User: The target is an excisionase from Bacteroidales, possibly just one domain.

Target sequence: MREQTIDTTVCPPLKAEYLDIIDVSKLLKVEQKTVYNWVSAGKIPYLKANGRLLFLREEIDEMLRKQTTE

Starting nanobody, numbered sequentially along the chain: QVQLVESGGGSVQAGGSLRLSCAASGTTSSIIRYGWFRQAPGKEREGVAALFRRLGKTYYADSVKGRFTVSLDNAKNTVYLQMNSLKPEDTALYYCAAEAVNTDPDDDELSYIYWGQGTQVTVSA

The two are predicted to dock like this:
Amino acid sequence: MREQTIDTTVCPPLKAEYLDIIDVSKLLKVEQKTVYNWVSAGKIPYLKANGRLLFLREEIDEMLRKQTTE
Amino acid sequence: QVQLVESGGGSVQAGGSLRLSCAASGTTSSIIRYGWFRQAPGKEREGVAALFRRLGKTYYADSVKGRFTVSLDNAKNTVYLQMNSLKPEDTALYYCAAEAVNTDPDDDELSYIYWGQGTQVTVSA
Repeated sequence: MREQTIDTTVCPPLKAEYLDIIDVSKLLKVEQKTVYNWVSAGKIPYLKANGRLLFLREEIDEMLRKQTTE
Repeated sequence: QVQLVESGGGSVQAGGSLRLSCAASGTTSSIIRYGWFRQAPGKEREGVAALFRRLGKTYYADSVKGRFTVSLDNAKNTVYLQMNSLKPEDTALYYCAAEAVNTDPDDDELSYIYWGQGTQVTVSA
């Protein structure tokens, strides 16, 4: 599952890693409606591109890191 | 719909410093990441540094880590590359790049990369 690594000591790829709602629900092990509720409540960082709901992997990872250090 | 204009290149002796600037204009609110790349004659373009706009998190190629610093002035939509302890092998054409999410409803691409024209950095021994 996690051998696709983003090495934080090297410059990341030119394009960022985008996740859709399904990817986030699988990553966080929650239902998609839970992710939608978090978006609506402003509890998860997100983007809109052409009306599509997207997430940056790096921002999701940082959100999770903050939860363990605050 | 993003334009990038680099400046600050020039010639310096080894051990010297330069600061590159990259002013972004256009639909700058759609930018999620900035990057600096370089290309020496006869070599592939390589990534030097990157910065996530909302996080402020920075990344560096191993060859420049500890010597180069990328930063962003959000109010001016300007990203900088401070280059210290320059070496002759840093000689290259340096490009600013920005990744912006696509806002065109007729286009299926999630994001586009926009490039500046480049600014030359020459480091003499």

Advisor: All structures and binding effects here are model predictions, untested by any assay.

User: The first trial is R33K+L55P+N102D. Binder Arg33 hydrogen-bonds to the target's Pro13 and Leu14 backbone and rests against Lys15 and Ala16. Leu55 lies against target Glu58, Glu59 and Glu62, and Asn102 pairs backbones with target Asn50. What happens?

Advisor: It is predicted to bind worse, so the starting design remains the parent, the best so far. Lys33 and Asp102 keep the hydrogen bonds, but Lys33 loses the packing and Pro55 only grazes target Glu62. Reduced surface contact may be the cost.

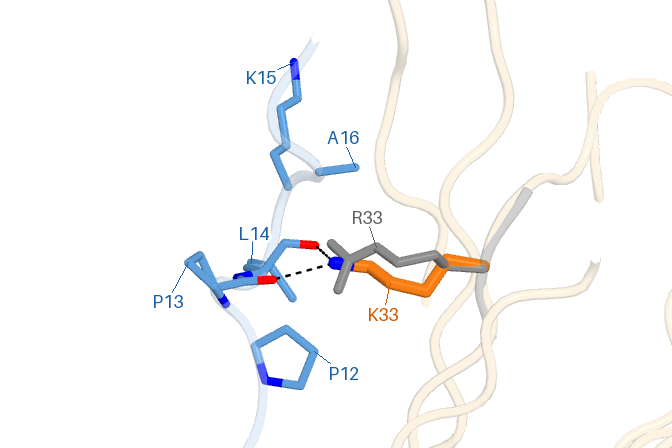
R33K beside target Pro13 to Ala16, with the old side chain gray, the new one orange and the target blue. In every panel, a dashed line is a polar contact in that particular model; the text goes by what most predictions agree on, which may be fewer bonds.

User: What about N102S+D104F+S111L? Asn102 and Asp104 bond to target Asn50, and Ser111 to target Lys15 and Tyr18.

Advisor: Predicted affinity falls. Ser102 and Phe104 still reach target Asn50, but Leu111 only leans on Tyr18. The binder shifts and Arg33 loses its bonds to the target backbone, so missing polar anchors are a plausible cause.

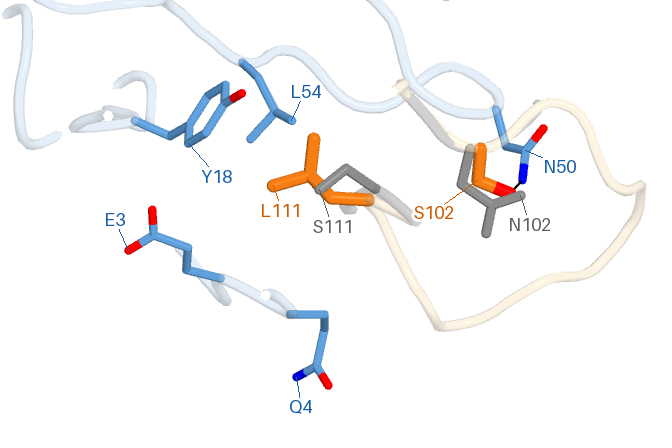
S111L and N102S near target Tyr18 and Asn50, with the old binder laid onto the new pose.

User: And R33V+T103D+P105D? Arg33 holds the target's Pro13–Ala16 loop, while Thr103 and Pro105 skim target Asn50.

Advisor: The calculation disfavors it. Asp103 gains a bond to target Asn50, but Asn102 loses one. Val33 touches only target Leu14, and its inability to hydrogen-bond through its side chain probably contributes.

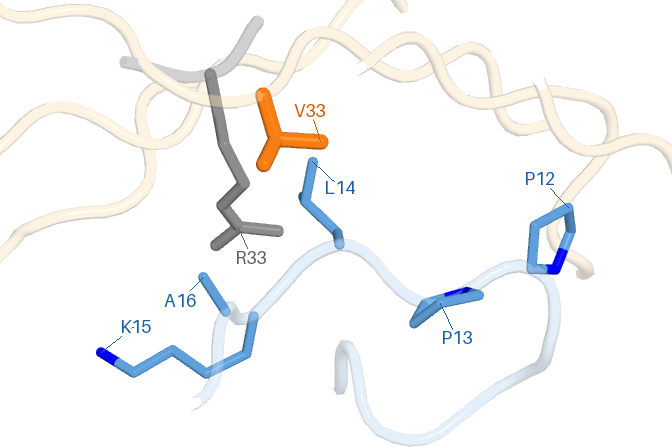
R33V beside target Pro12 to Ala16.

User: Next is F52Y+D104Y+L110E. Phe52 rests on target Glu58, Asp104's backbone bonds to target Asn50, and Leu110 sits against target Tyr18 and Leu54.

Advisor: This is predicted to bind better and becomes the parent. All three keep their contacts, while binder Lys57 adds a salt bridge to target Glu62 and Val101 meets target Leu47. Those indirect gains may help, but no single edit can be credited.

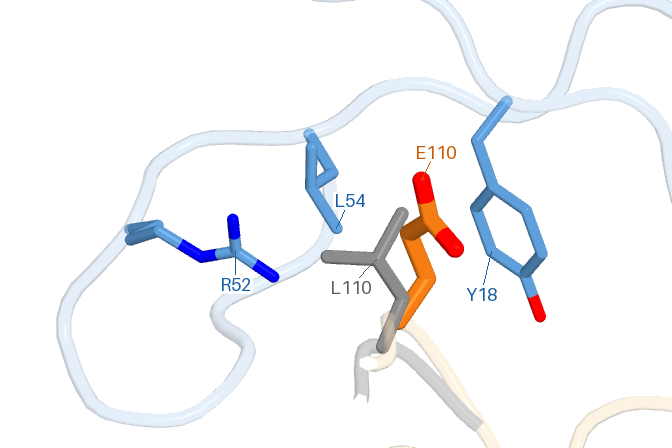
L110E among target Tyr18, Arg52 and Leu54.

User: How does L55I+P105R+E109P fare? Leu55 covers the target's three glutamates, Pro105 brushes target Asn50, and Glu109 forms a salt bridge with target Lys15.

Advisor: Predicted affinity rises, and all three edits carry forward. Ile55 retains target Glu59 and Glu62, Arg105's backbone bonds to target Asn50, and binder Tyr52 reaches target Ala16. The salt bridge is evidently dispensable; Pro109 may compensate by stiffening CDR3, the binder's third binding loop.

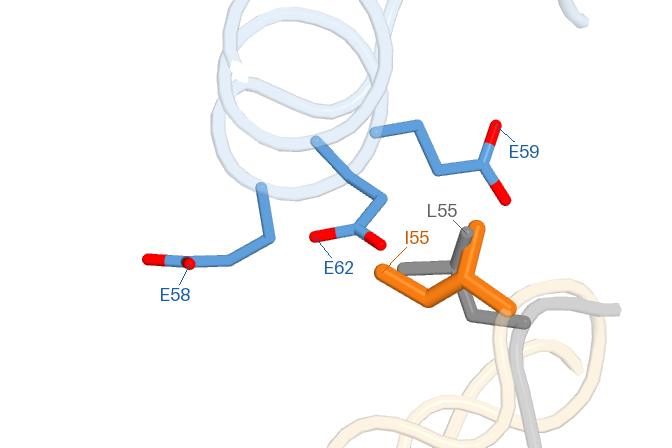
L55I against target Glu58, Glu59 and Glu62.

User: Consider Y52P+Y59V+S111N. Tyr52 spans target Ala16 and Glu58, Tyr59 hydrogen-bonds to that glutamate, and Ser111 bonds to target Lys15 and Tyr18.

Advisor: It is predicted to bind far worse. No reliable arrangement emerges, so new contacts cannot be read. Removing both rings around target Glu58 is one possible cause.

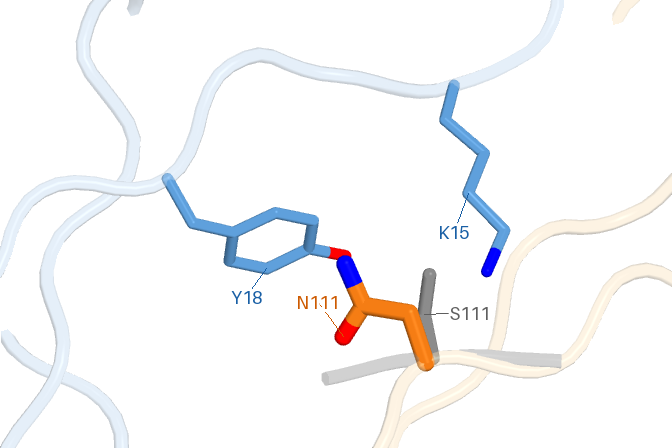
S111N near target Lys15 and Tyr18, with the variant laid onto the parent's pose.

User: What of R33E+Y52L+Y59S? Arg33 bonds to the target's Pro13 and Leu14, and both tyrosines touch target Glu58.

Advisor: The calculation strongly disfavors it and cannot place the binder with confidence. Besides the loss of the rings, glutamate cannot donate hydrogen bonds to backbone carbonyls as arginine can, which may matter.

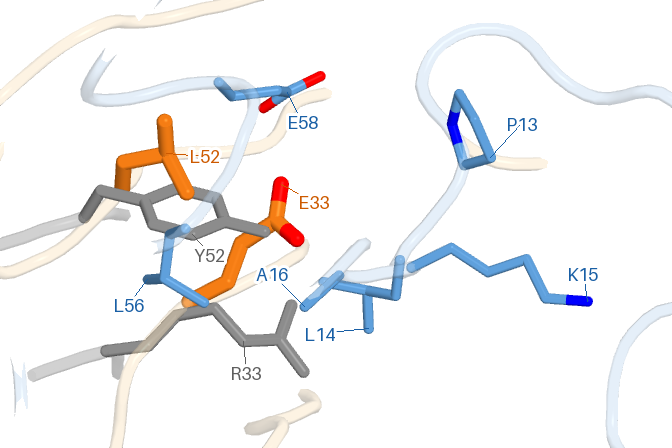
R33E and Y52L near target Pro13 to Ala16, Leu56 and Glu58.

User: Then Y52S+Y59L+N102L? The tyrosines flank target Glu58, and Asn102 now only grazes target Ala49 and Asn50.

Advisor: Predicted affinity falls sharply. Ser52 bonds to target Glu58, Leu59 moves to target Pro12, and Leu102 finds no stable partner. A small polar side chain apparently cannot replace the rings' packing.

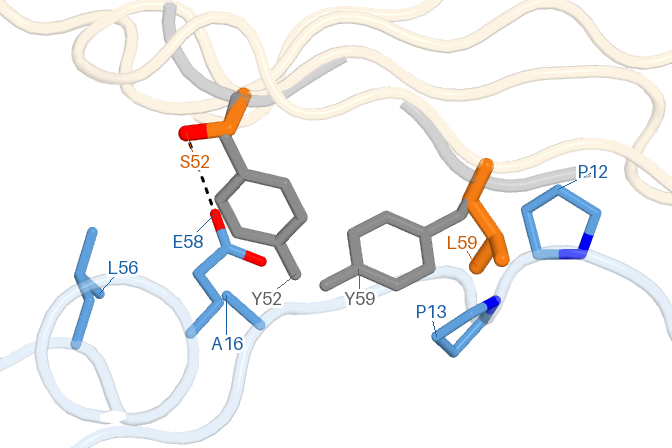
Y52S and Y59L near target Pro12, Ala16 and Glu58.

User: Take Y52S+I55L+S111G. Tyr52 touches target Ala16 and Glu58, Ile55 target Glu59 and Glu62, and Ser111 target Lys15 and Tyr18.

Advisor: This is predicted to weaken binding greatly. Ser52 hardly reaches target Glu58, and Gly111 keeps only a backbone bond to target Tyr18. Leu55 regains its original contacts, making the other two edits likelier causes.

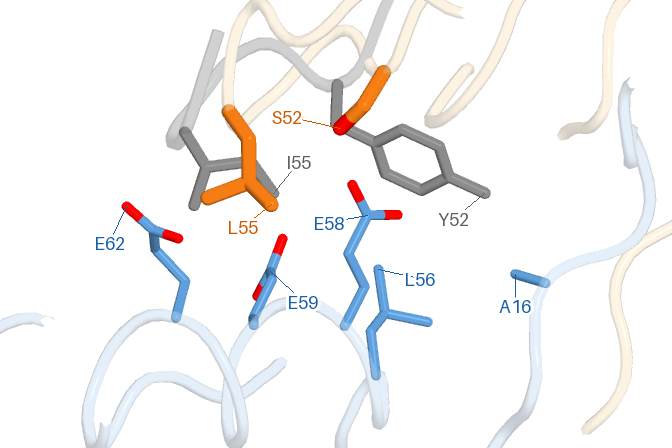
I55L and Y52S near target Ala16, Glu58, Glu59 and Glu62.

User: How about Y59F+P109L+S111N? Tyr59 bonds to target Glu58, Pro109 skims target Lys15 and Arg52, and Ser111 bonds to target Lys15 and Tyr18.

Advisor: It is predicted to bind much worse. Leu109 gains target Leu54, but Asn111 loses Lys15, and Phe59 keeps its packing without the hydrogen bond. That suggests the tyrosine hydroxyl matters, though this trial does not isolate it.

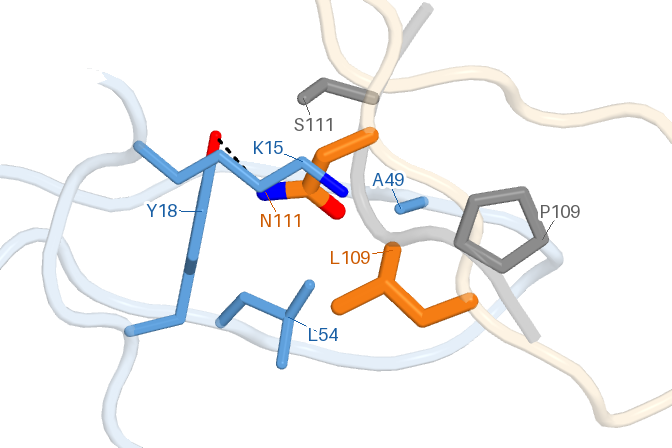
S111N and P109L near target Lys15, Tyr18 and Leu54.

User: Now R54D+E99R+Y104R. Arg54 bonds to the target's Tyr46 backbone and pairs with its Glu59. Glu99 bonds to target Ala16 and Tyr18 alongside Lys15, and Tyr104 brushes target Asn50.

Advisor: Predicted affinity drops steeply, and the binder's placement becomes uncertain. Repulsion is plausible, since in the parent's arrangement Asp54 would face target Glu59 and Arg99 would neighbor target Lys15.

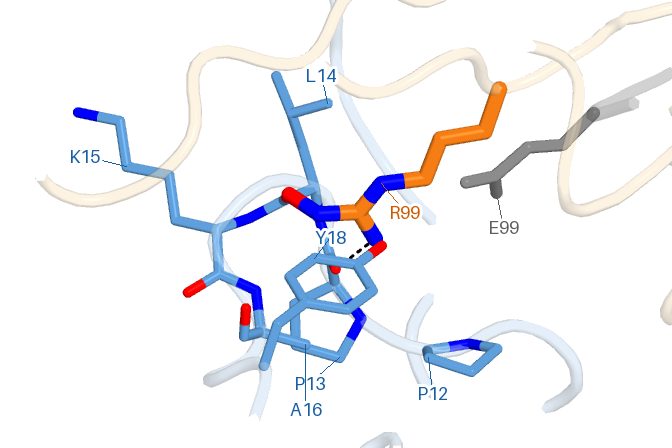
E99R near target Lys15, Ala16 and Tyr18.

User: And R33I+A50G+Y52R? Arg33 grips the target's Pro13 and Leu14, Ala50 touches target Pro12, and Tyr52 lies on target Ala16 and Glu58.

Advisor: The calculation heavily disfavors it and yields no trustworthy complex. An arginine at 52 might pair with target Glu58, but any such benefit seems insufficient against the lost bonds and packing.

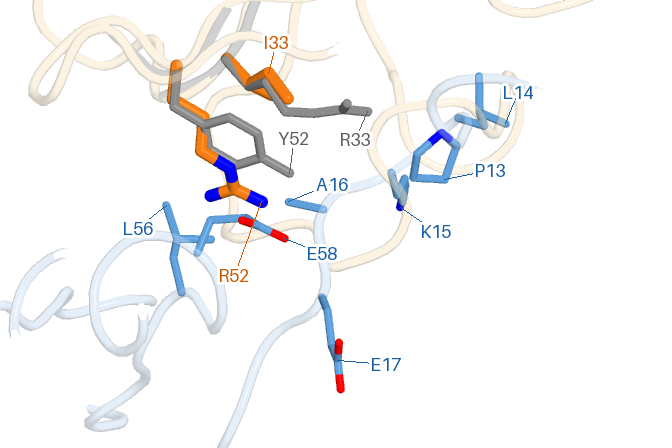
Y52R and R33I near target Pro13 to Glu17 and Glu58, with the variant laid onto the parent's pose.

User: What does I32V+K57R+D108G do? Ile32 sits against target Leu47 and Leu56, Lys57 now grazes target Glu62, and Asp108 skims target Arg52.

Advisor: It is predicted to strengthen binding and becomes the parent. Val32 keeps only target Leu47. Arg57 forms a salt bridge with target Glu62 and lies against Arg65 despite their like charges, while Gly108's backbone bonds to target Asn50. Arginine's reach and glycine's flexibility may both help.

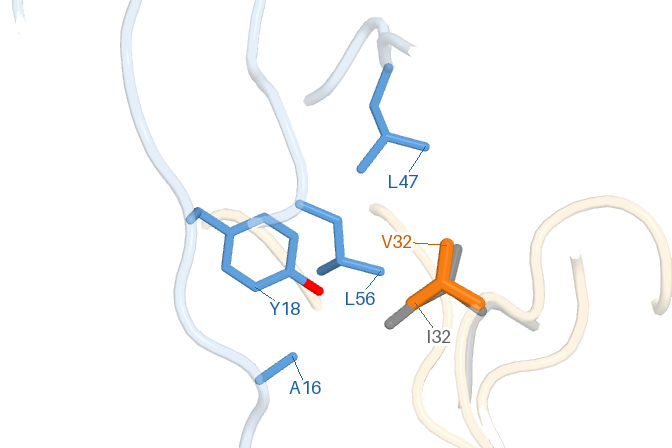
I32V near target Tyr18, Leu47 and Leu56.

User: Next, R33V+Y59E+Y104S. Arg33 holds target Pro13 to Ala16, Tyr59 bonds to target Glu58, and Tyr104 brushes target Asn50 and Gly51.

Advisor: Predicted affinity falls a long way. Val33 again touches only target Leu14, and Ser104 stays peripheral. The binder's new Glu59 sits close to target Glu58, probably replacing attraction with repulsion.

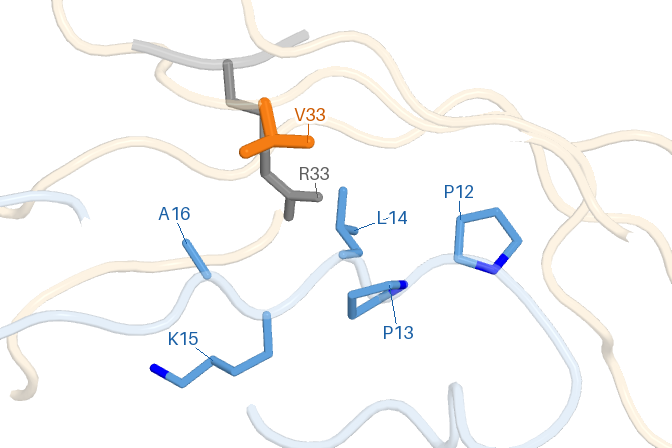
R33V beside target Pro12 to Ala16.

User: What about R33I+R57K+D106Y? Arg33 anchors the same target loop, Arg57 touches target Glu62 and Arg65, and Asp106 grazes target Asn50.

Advisor: This is predicted to bind far worse. Lys57 switches to target Glu58 and Tyr106 settles against target Asn50, but Ile33 contacts only target Ala16. Losing arginine's backbone bonds is again a likely contributor.

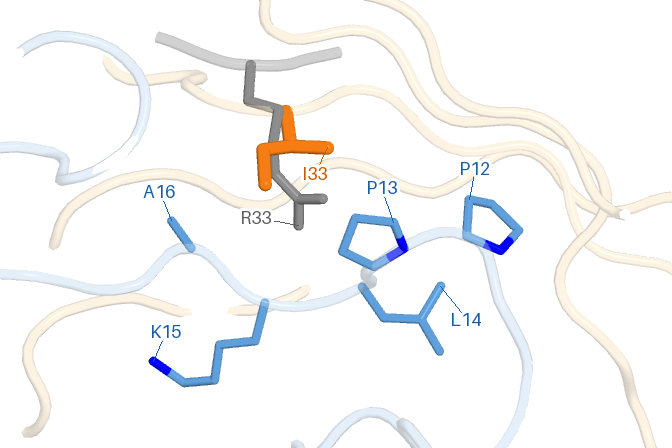
R33I beside target Pro12 to Ala16.

User: And Y52L+G108T+P109S? Tyr52 now covers target Ala16, Leu56 and Glu58. Gly108 bonds to target Asn50, and Pro109 skims target Lys15 and Asn50.

Advisor: It is strongly disfavored by the calculation. Leu52 retains only target Glu58, while Thr108 and Ser109 just brush target Lys15. The binder shifts and Tyr59 loses its hydrogen bond, perhaps because the smaller side chain and altered loop seat it less firmly.

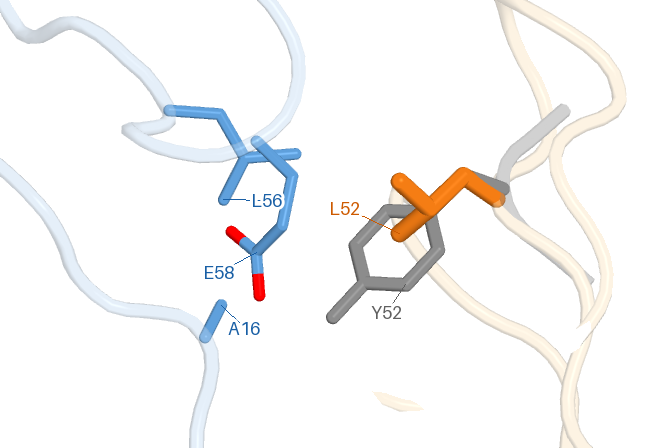
Y52L near target Ala16, Leu56 and Glu58.

User: How does Y52L+Y59G+E99D fare? Both tyrosines rest on target Glu58, and Glu99 contacts target Lys15, Ala16 and Tyr18.

Advisor: Binding is predicted to weaken severely. The binder moves, with Leu52 on target Leu14 and Glu58, and Gly59 making almost no contact. Asp99 keeps only the bond to target Tyr18, possibly being too short for the rest.

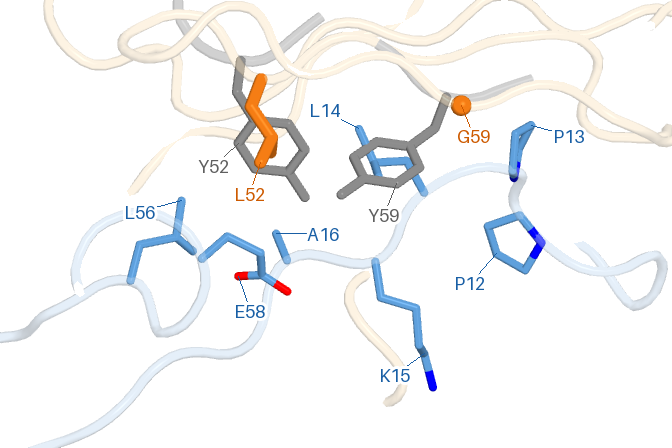
Y52L and Y59G near target Pro12 to Ala16, Leu56 and Glu58.

User: Which design is best overall, and what does this target want?

Advisor: The best carries I32V+F52Y+L55I+K57R+D104Y+P105R+D108G+E109P+L110E. It is predicted to bind far better than the start, with a confidently modelled interface.

Final sequence: QVQLVESGGGSVQAGGSLRLSCAASGTTSSIVRYGWFRQAPGKEREGVAALYRRIGRTYYADSVKGRFTVSLDNAKNTVYLQMNSLKPEDTALYYCAAEAVNTYRDDGPESYIYWGQGTQVTVSA

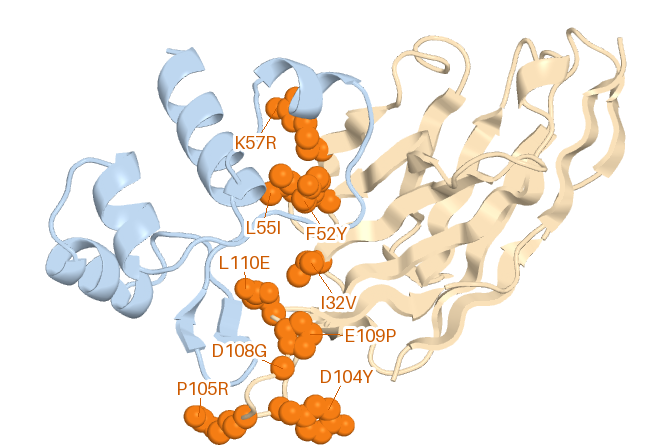
The final complex, with the target pale blue, the binder pale orange and side chains changed from the start as orange spheres.

Every trial combines edits, so preferences at single positions are inferences. Along the target's Pro13–Tyr18 stretch, the predictions favor binder Arg33 for backbone hydrogen bonds plus packing, Glu99 for reaching Ala16 and Tyr18, and a small, polar Ser111. Binder Phe37 and Trp115 cover target Leu14.

At the target's acidic patch of Glu58, Glu59 and Glu62, they favor an aromatic ring at binder position 52, tyrosine at 59, a branched hydrophobic side chain at 55, and arginines at 54 and 57. Binder positions 102 to 110 appear more tolerant, and their bonds to target Asn50 mostly use the backbone.

The predictions argue against replacing Arg33 or Ser111, removing the ring at 52 or the tyrosine at 59, shortening Glu99 or reversing its charge, and facing the target's glutamates with acidic side chains.